# Shaping a nanobody against a plasmid stabilization protein

A lone histidine, the only one in the target sequence, sits where a strand gives way to a helix. Around it lie leucines, aromatic rings and side chains of both charges. The target is a plasmid stabilization system protein from Methanobacteriaceae, possibly a single domain of it, and the binder is a 122-residue nanobody.

Target sequence: MINMELEFKHSALKQLKSYKKKNPIAYKIIREQLGEVVKNPEDIRYKKVKRYPKYKRARKGNYRICFKVVDNCIYIGRIENRSKAYN

Starting nanobody: DVQLVESGGGLVQAGGSLRLSCAASGFTFSGRTMYWGRQAPGKGREWVSGINHDGDDIAYASSVKGRFTISRDNAKNTLYLQMNNLKPEDTALYYCARLSFGDLGDLDELYWGQGTQVTVSS

Here is the predicted structure of the unmutated complex.
């Protein structure tokens, strides 16, 4: 059984709070994706982030979550919206 | 069990300094983002500062920036808050905290310690 916990970079936590308040549908998608990462953070589908190779990315719909494992915590560095990434 | 025990509060004159400590146990402190918060009399609890696991992501509330310094010693499982140039409006019960998320509950919920009283006299 995996006992991983979630932690957030300050800016990522601010993003999450904004989604919770302003876009509950996106918040639900992000939360479900975080649940999948917590269950299996070593899943081969999670690829390294080129600019930040200690980070991996998990994607669901239009949302990408960049994370790394620190001790027994999953540290979320960034939450990206695919449509906003073109800017 | 998760425990957060704050210490170092007291009575201090305006312009003075205090260093708060938070002893942590029951979890892997070195992997966690830690926070300080405070609650002034008759007010709600407010966020003061946060520091991530290795200290490369630090943030402060605007009201304390430049006066307070958050730090941590992962070898001692201890979080610190150095408070300089204290003002009467800094009078509050000061708490350390971490995120309480372990299941898929509310992702921004915090687990707070019991607090340590800081009283700044004019």
């Amino acid at each position: 059984m995996i006992n991983m916990e979630l932690e957030f970079k300050h800016s990522a936590l601010k993003q999450l709070k904004s989604y919770k308040k302003k876009n509950p549908i996106a918040y639900k998608i992000i939360r479900e994706q975080l649940g999948e990462v917590v269950k299996n953070p070593e899943d081969i589908r999670y690829k390294k982030v080129k600019r930040y190779p200690k980070y991996k990315r998990a994607r669901k719909g239009n949302y990408r979550i960049c994370f790394k494992v620190v001790d027994n915590c999953i540290y979320i560095g960034r939450i990206e919206n695919r449509s906003k990434a073109y800017n | 069990d998760v425990q957060l025990v704050e210490s170092g509060g007291g009575l201090v004159q305006a312009g003075g300094s205090l260093r708060l400590s938070c002893a942590a146990s029951g979890f892997t402190f070195s992997g966690r983002t830690m926070y300080w918060g405070r609650q002034a009399p008759g007010k709600g609890r407010e966020w003061v500062s946060g520091i991530n696991h290795d200290g490369d992501d630090i943030a402060y509330a605007s009201s304390v920036k430049g006066r307070f310094t958050i730090s941590r010693d992962n070898a001692k499982n201890t979080l610190y808050l150095q408070m300089n140039n204290l003002k009467p409006e800094d009078t509050a019960l000061y708490y350390c905290a971490r995120l309480s998320f372990g299941d898929l509950g509310d992702l921004d919920e915090l687990y707070w310690g019991q607090g340590t009283q800081v009283t700044v006299s004019s």

Every structure and binding outcome here is inferred by computation, and none is measured. Residues are numbered sequentially along each chain, without an antibody numbering scheme. Each mutant is made from the running best and compared with it, beginning with the starting nanobody.

## 1. Y35N/D57I

The starting nanobody has no reliable placement on the target, so its contacts are unknown. What happens if Tyr35 in its CDR1 shrinks to asparagine while Asp57 in CDR2 becomes a nonpolar isoleucine?

Result: Predicted binding is reduced. The mutant cannot be placed reliably either, leaving no contacts to explain the loss.

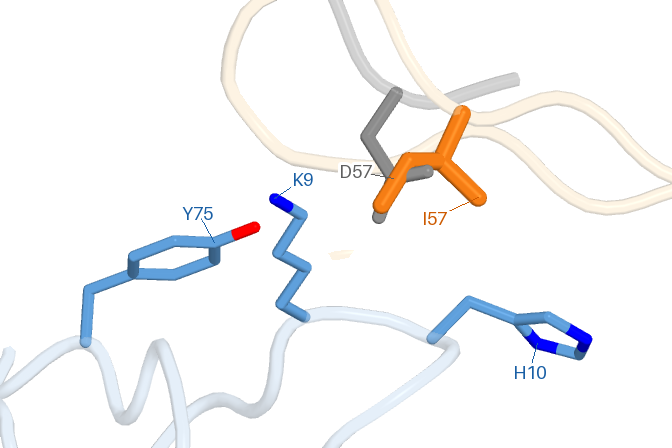
D57I near target Lys9, His10 and Tyr75, with the old side chain gray, the new one orange and target residues blue. Only one of the repeated predictions is pictured each time, with dashes for its possible hydrogen bonds; a bond that most other predictions lack is treated as absent in the text.

## 2. D57T

Suppose the binder's Asp57, still without known partners, changes alone. How does a small, uncharged threonine fare?

Result: This mutation also reduces predicted binding, and the placement stays uncertain. Aspartate may be preferable here, though no dependable structure shows why.

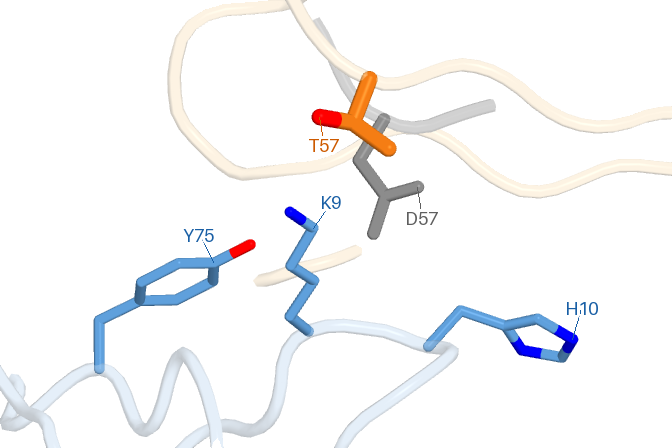
D57T beside target Lys9, His10 and Tyr75.

## 3. G31A/L99D/G105S

Binder Gly31 in CDR1 and Gly105 in CDR3 gain small side chains, while Leu99 in CDR3 turns acidic. None has established contacts. What comes of less flexible loops and an added negative charge?

Result: Predicted binding is reduced. With no trustworthy model of the complex, the loss cannot be traced to any one mutation.

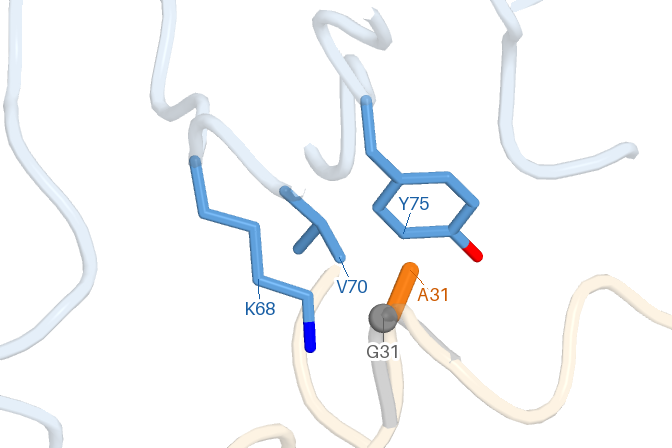
G31A near target Lys68, Val70 and Tyr75, with the old binder laid onto the new pose.

## 4. N52R/D108P

Binder Asn52 in CDR2 becomes a long, basic arginine, and Asp108 in CDR3 becomes a rigid proline. Their original partners are again unknown. Does a more positive nanobody do better or worse?

Result: The pair reduces predicted binding, and no convincing interface emerges to explain it. The starting nanobody remains the running best.

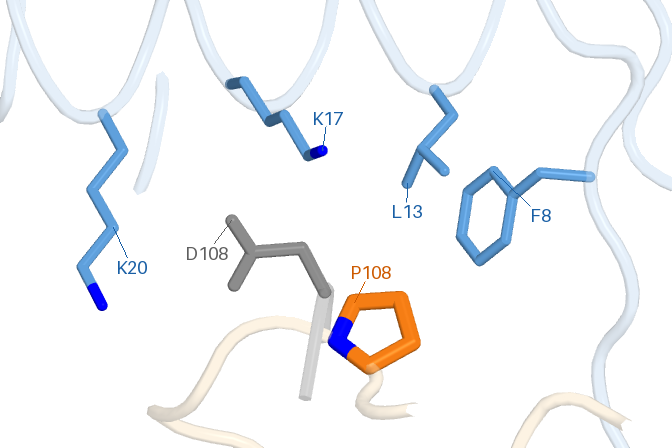
D108P with target Phe8, Leu13, Lys17 and Lys20.

## 5. L99R/L107I

Consider two leucines in the binder's CDR3, neither with known contacts. What if Leu99 becomes arginine and Leu107 becomes its isomer, isoleucine?

Result: Predicted binding is improved, and this mutant becomes the running best. The nanobody now settles into a credible position, with its Arg99 against target Leu13 and its Ile107 against target Leu16. Arginine's hydrocarbon stem and isoleucine's branched side chain plausibly both suit these helix leucines, but their contributions cannot be separated.

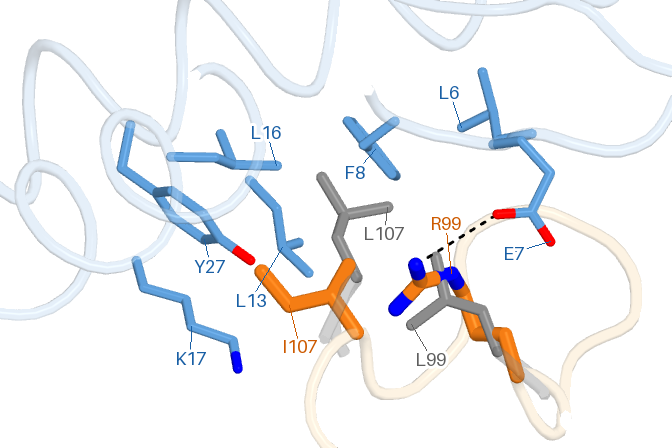
L99R and L107I among target residues including Phe8, Leu13, Leu16 and Lys17.

## 6. S30D/N52S/L104F

Binder Ser30 hydrogen-bonds to target Asp71, and binder Asn52 rests on and hydrogen-bonds to target Tyr75. In CDR3, Leu104 nestles against target Leu6, Arg31 and Leu34. How do an acid, a shorter polar group and an aromatic ring serve in their respective places?

Result: Predicted binding is greatly reduced, and the placement becomes unreliable. The new aspartate may repel target Asp71, serine may fall short of the tyrosine, or phenylalanine may crowd the space that leucine fills.

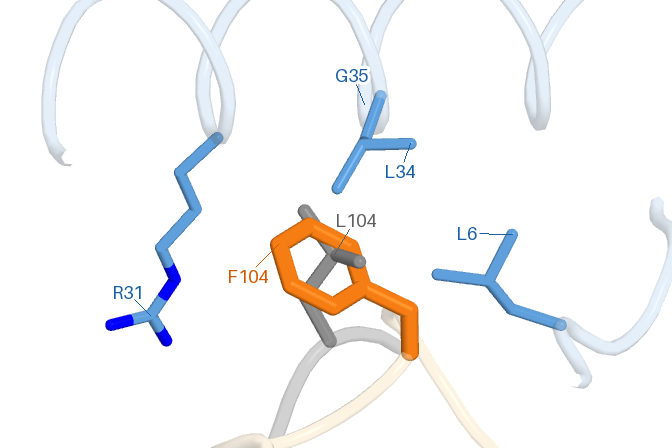
L104F with target Leu6, Arg31, Leu34 and Gly35.

## 7. T28L/S30R/D57V

Target Asp71 lies against binder Thr28 and hydrogen-bonds with binder Ser30. The binder's Asp57 hydrogen-bonds to the backbone of target His10. What follows when these small polar binder residues become leucine, arginine and valine?

Result: The nanobody loses its defined position, and predicted binding is sharply reduced. Valine's side chain cannot accept a hydrogen bond, a possible cause that agrees with the earlier losses on replacing Asp57. Extra bulk in CDR1 could also contribute.

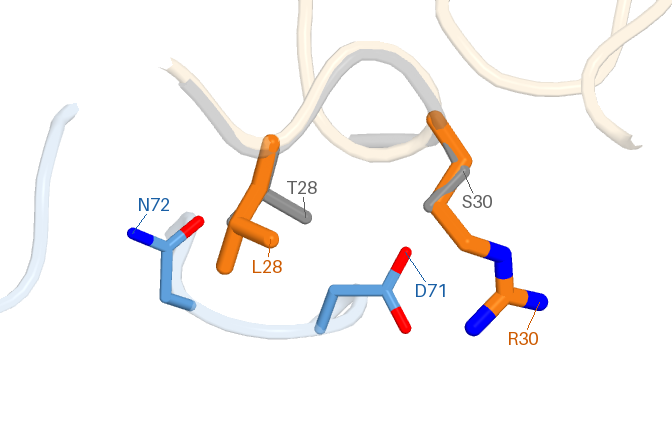
T28L and S30R near target Asp71 and Asn72, with the mutant laid onto the earlier design's pose.

## 8. G31P

Binder Gly31 only grazes target Glu7, Val70, Asp71 and Cys73. What does exchanging the most flexible residue for the most constrained one do here?

Result: Proline improves predicted binding and is carried forward. Its ring sits against target Val70, Asp71 and Cys73, although binder Thr28 and Arg32 stop packing against target Asp71 and Glu7, respectively. The added nonpolar surface probably outweighs those losses, and a stiffer loop may help.

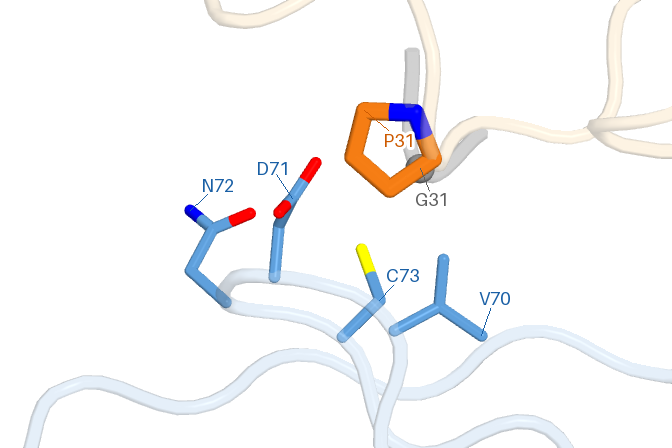
G31P beside target Val70, Asp71, Asn72 and Cys73.

## 9. P31G/G105D/I107L

Binder Pro31, resting on target Val70, Asp71 and Cys73, returns to glycine. In CDR3, Gly105 scarcely reaches target Arg31 and becomes aspartate, while Ile107, against target Leu16, returns to leucine. How does the combination fare?

Result: Predicted binding is essentially unchanged, so the running best stays. Binder Asp105 forms a salt bridge with target Arg31 and a backbone hydrogen bond to target Lys20, and binder Leu107 meets target Leu16, Lys17 and Lys20. The restored glycine makes only glancing contact, however, and CDR2 loses packing against target Lys9 and Tyr75. Gains and losses may cancel.

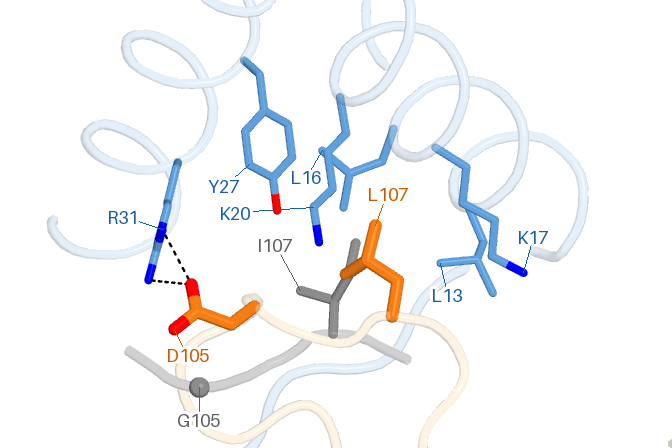
G105D and I107L with target residues including Leu16, Lys17, Lys20 and Arg31.

## 10. R99Y

Binder Arg99 leans on target Leu13, with its positive charge near target Lys17. What difference does a neutral, aromatic tyrosine make?

Result: Very little, as predicted binding is about unchanged and arginine is retained. Tyrosine keeps the leucine contact and both touches and hydrogen-bonds to target Lys17, while binder Phe101 gains contact with target Glu7 and Leu13. The contacts do not explain why these additions bring no benefit.

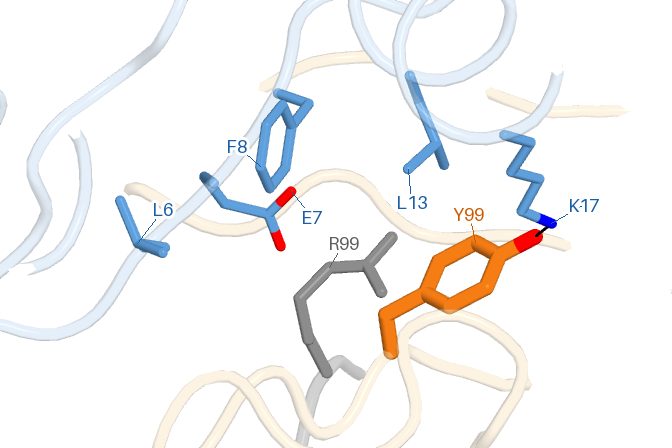
R99Y with target Leu6, Glu7, Phe8, Leu13 and Lys17.

## 11. P31A/A59I/G105S

Binder Pro31 covers target Val70, Asp71 and Cys73, Ala59 in CDR2 touches target His10, and Gly105 in CDR3 brushes target Arg31. What if the first shrinks to alanine while the others grow to isoleucine and serine?

Result: Together they improve predicted binding, giving a new running best. Binder Ala31 keeps target Val70 and Cys73, binder Ile59 lies against target His10, and binder Ser105 makes a backbone hydrogen bond to target Lys20. The binder's Thr28 and Arg32 recover their packing, while its Trp47 leaves the histidine. A larger side chain against that ring or the new hydrogen bond could be responsible, but neither is tested alone.

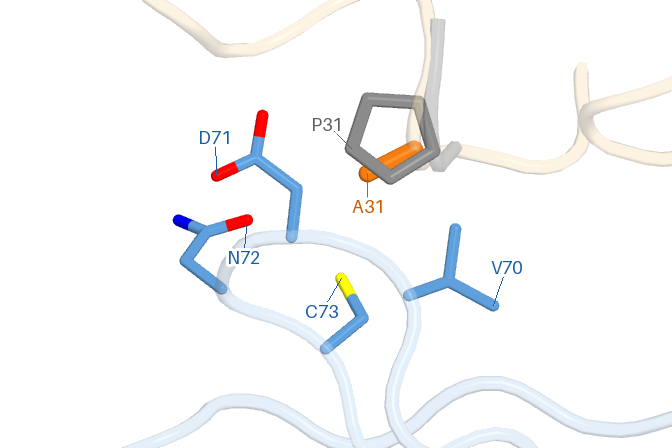
P31A beside target Val70, Asp71, Asn72 and Cys73.

## 12. T33H/D103I/S105D

Thr33 in the binder's CDR1 holds target Glu7 through backbone and side-chain hydrogen bonds. In CDR3, Asp103 has a salt bridge and a backbone hydrogen bond with target Arg31, and Ser105 has its backbone bond to target Lys20. How are histidine, isoleucine and aspartate received?

Result: Predicted binding is greatly reduced, with no dependable placement. Aspartate at 105 is tolerated in mutant 9, so suspicion falls on the other mutations. Histidine may be too bulky beside the target strand, and isoleucine cannot form a salt bridge.

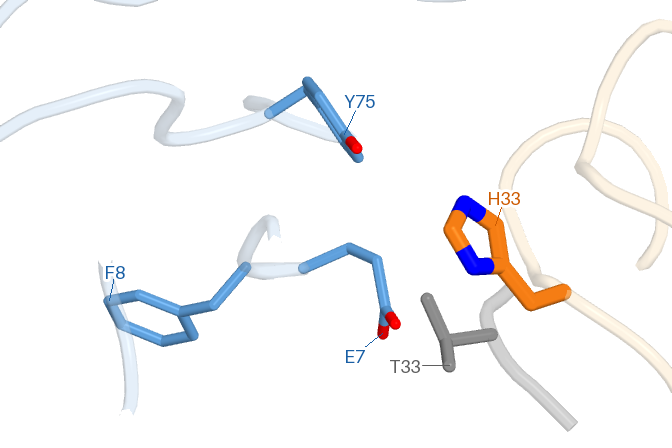
T33H near target Glu7, Phe8 and Tyr75.

## 13. A31P

Binder Ala31 sits against target Val70 and Cys73. With the binder's Ile59 and Ser105 in place, what does restoring proline do?

Result: Predicted binding is practically unchanged, and alanine stays. Proline picks up contact with target Asp71 as binder Thr28 gives it up. The two residues seem interchangeable at position 31, which suggests that the gain in mutant 11 comes from A59I, G105S or both.

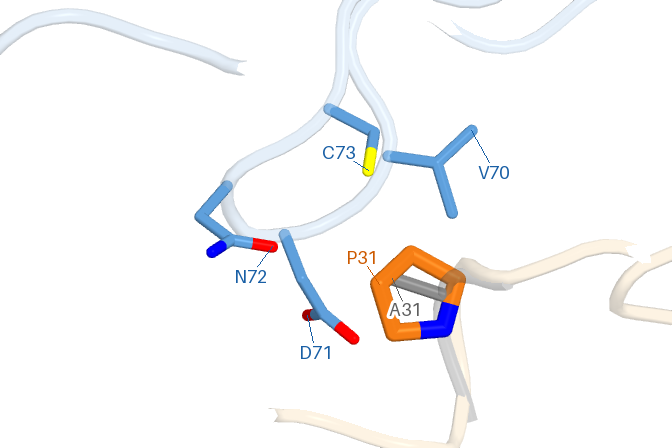
A31P with target Val70, Asp71, Asn72 and Cys73.

## 14. D108L

Binder Asp108 forms a salt bridge with target Lys17, on a helix that displays both lysines and leucines. Does this spot prefer the acid or a hydrophobic leucine?

Result: With leucine, predicted binding is reduced. It lies against target Leu16, Lys17 and Lys20, but the salt bridge is gone, and binder Phe101 shifts from target Glu7 and Phe8 toward Glu5. The original charge pair and aromatic packing appear to be worth more than the replacements, which include a salt bridge from binder Arg98 to target Glu5.

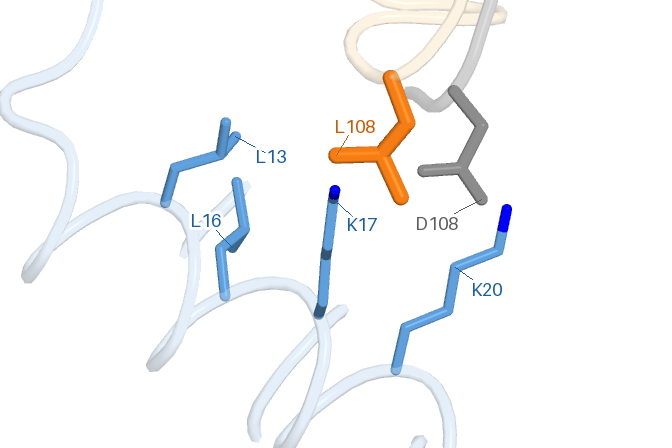
D108L with target Leu13, Leu16, Lys17 and Lys20.

## 15. T28K

Binder Thr28 rests against the acidic Asp71 in a target loop. What happens when it becomes a longer, positively charged lysine?

Result: Predicted binding is effectively unchanged, and threonine is kept. Lysine touches target Asp71 and Asn72 and forms a salt bridge with the aspartate. That attraction may only just repay the cost of shedding water and restraining a flexible side chain.

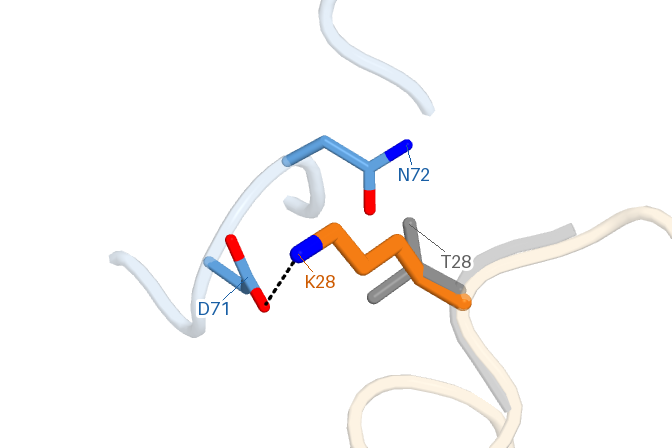
T28K beside target Asp71 and Asn72.

## 16. T33R

Binder Thr33 hydrogen-bonds to target Glu7 through both backbone and side chain. How does arginine, much larger and opposite in charge to the glutamate, compare?

Result: This single mutation greatly reduces predicted binding and leaves the nanobody's position uncertain. Backbone hydrogen bonding requires the chains to lie close, and arginine probably does not fit between them. The same crowding could account for the loss in mutant 12, which puts histidine here.

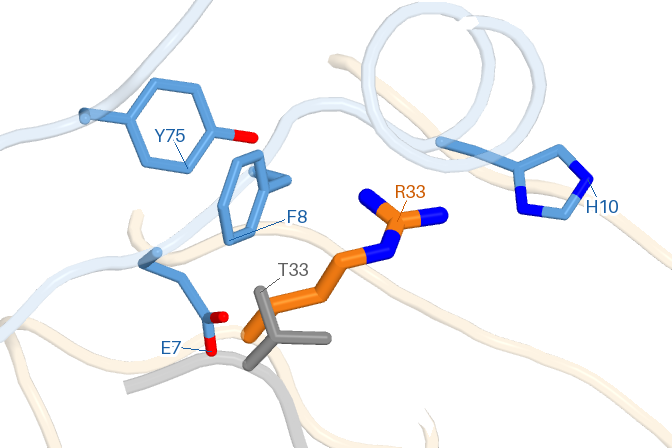
T33R near target Glu7, Phe8, His10 and Tyr75.

## 17. I107L

Binder Ile107 now lies along target Leu16, Lys17 and Lys20. Leucine has the same atoms but branches farther from the backbone. Does that matter?

Result: Predicted binding is about unchanged, and isoleucine remains. Leucine reaches the same target residues, so this surface seems to accept either shape. That hints that L99R matters more in mutant 5, although the surrounding sequence has since changed.

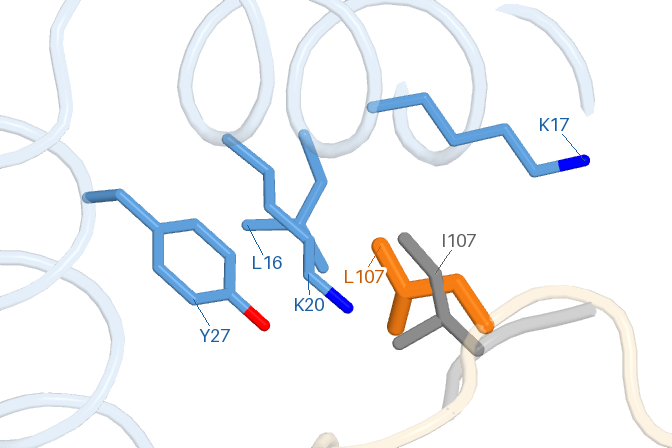
I107L with target Leu16, Lys17, Lys20 and Tyr27.

## What does this target want from a binder?

The best design overall is mutant 11, which carries G31A/A59I/L99R/G105S/L107I relative to the start. Its predicted binding is greatly improved over that of the starting nanobody, though the modelled interface is only moderately certain.

Final sequence: DVQLVESGGGLVQAGGSLRLSCAASGFTFSARTMYWGRQAPGKGREWVSGINHDGDDIIYASSVKGRFTISRDNAKNTLYLQMNNLKPEDTALYYCARRSFGDLSDIDELYWGQGTQVTVSS

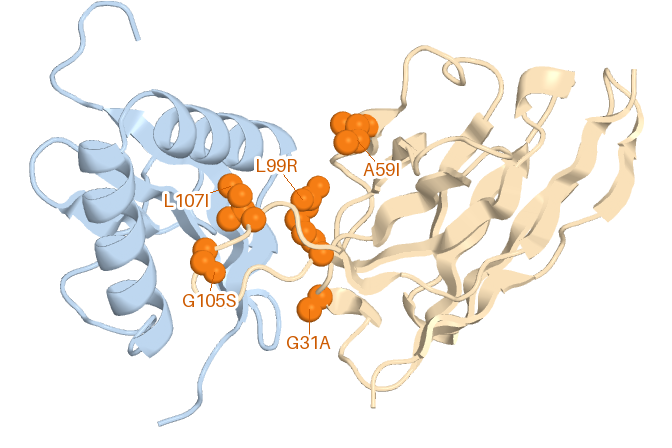
The whole final complex, with the target pale blue, the binder pale orange and the side chains that differ from the start as orange spheres.

Along the target's strands, the predictions favor compact side chains. Binder Thr33 hydrogen-bonds to target Glu7, with neighboring Arg32 pairing with target Glu5 and Glu7. Alanine or proline at binder position 31 suits target Val70 and Cys73. In CDR2, the favored design has Asn52 bonding to target Tyr75, Asp57 to the backbone of target His10, and a nonpolar Ile59 against that histidine.

On the helical side, the predictions favor a CDR3 that combines hydrophobic packing with acids. Binder Phe101 and Leu104 cover the patch around target Leu6 and Phe8. Arginine or tyrosine at binder position 99 meets target Leu13, isoleucine or leucine at 107 meets target Leu16, and Ser105 adds a backbone bond to target Lys20. Binder Asp103 and Asp108 pair with target Arg31 and Lys17, respectively.

The clearest things to avoid in the binder are arginine at 33, threonine at 57 and leucine at 108, each of which reduces predicted binding alone. Replacing its Ser30, Asn52, Asp103 or Leu104 also looks risky, though that evidence comes only from combined mutations. Extra contacts at binder positions 28 and 99 bring no clear predicted gain, so the predictions favor preserving the close fit and existing polar pairs over simply adding contacts.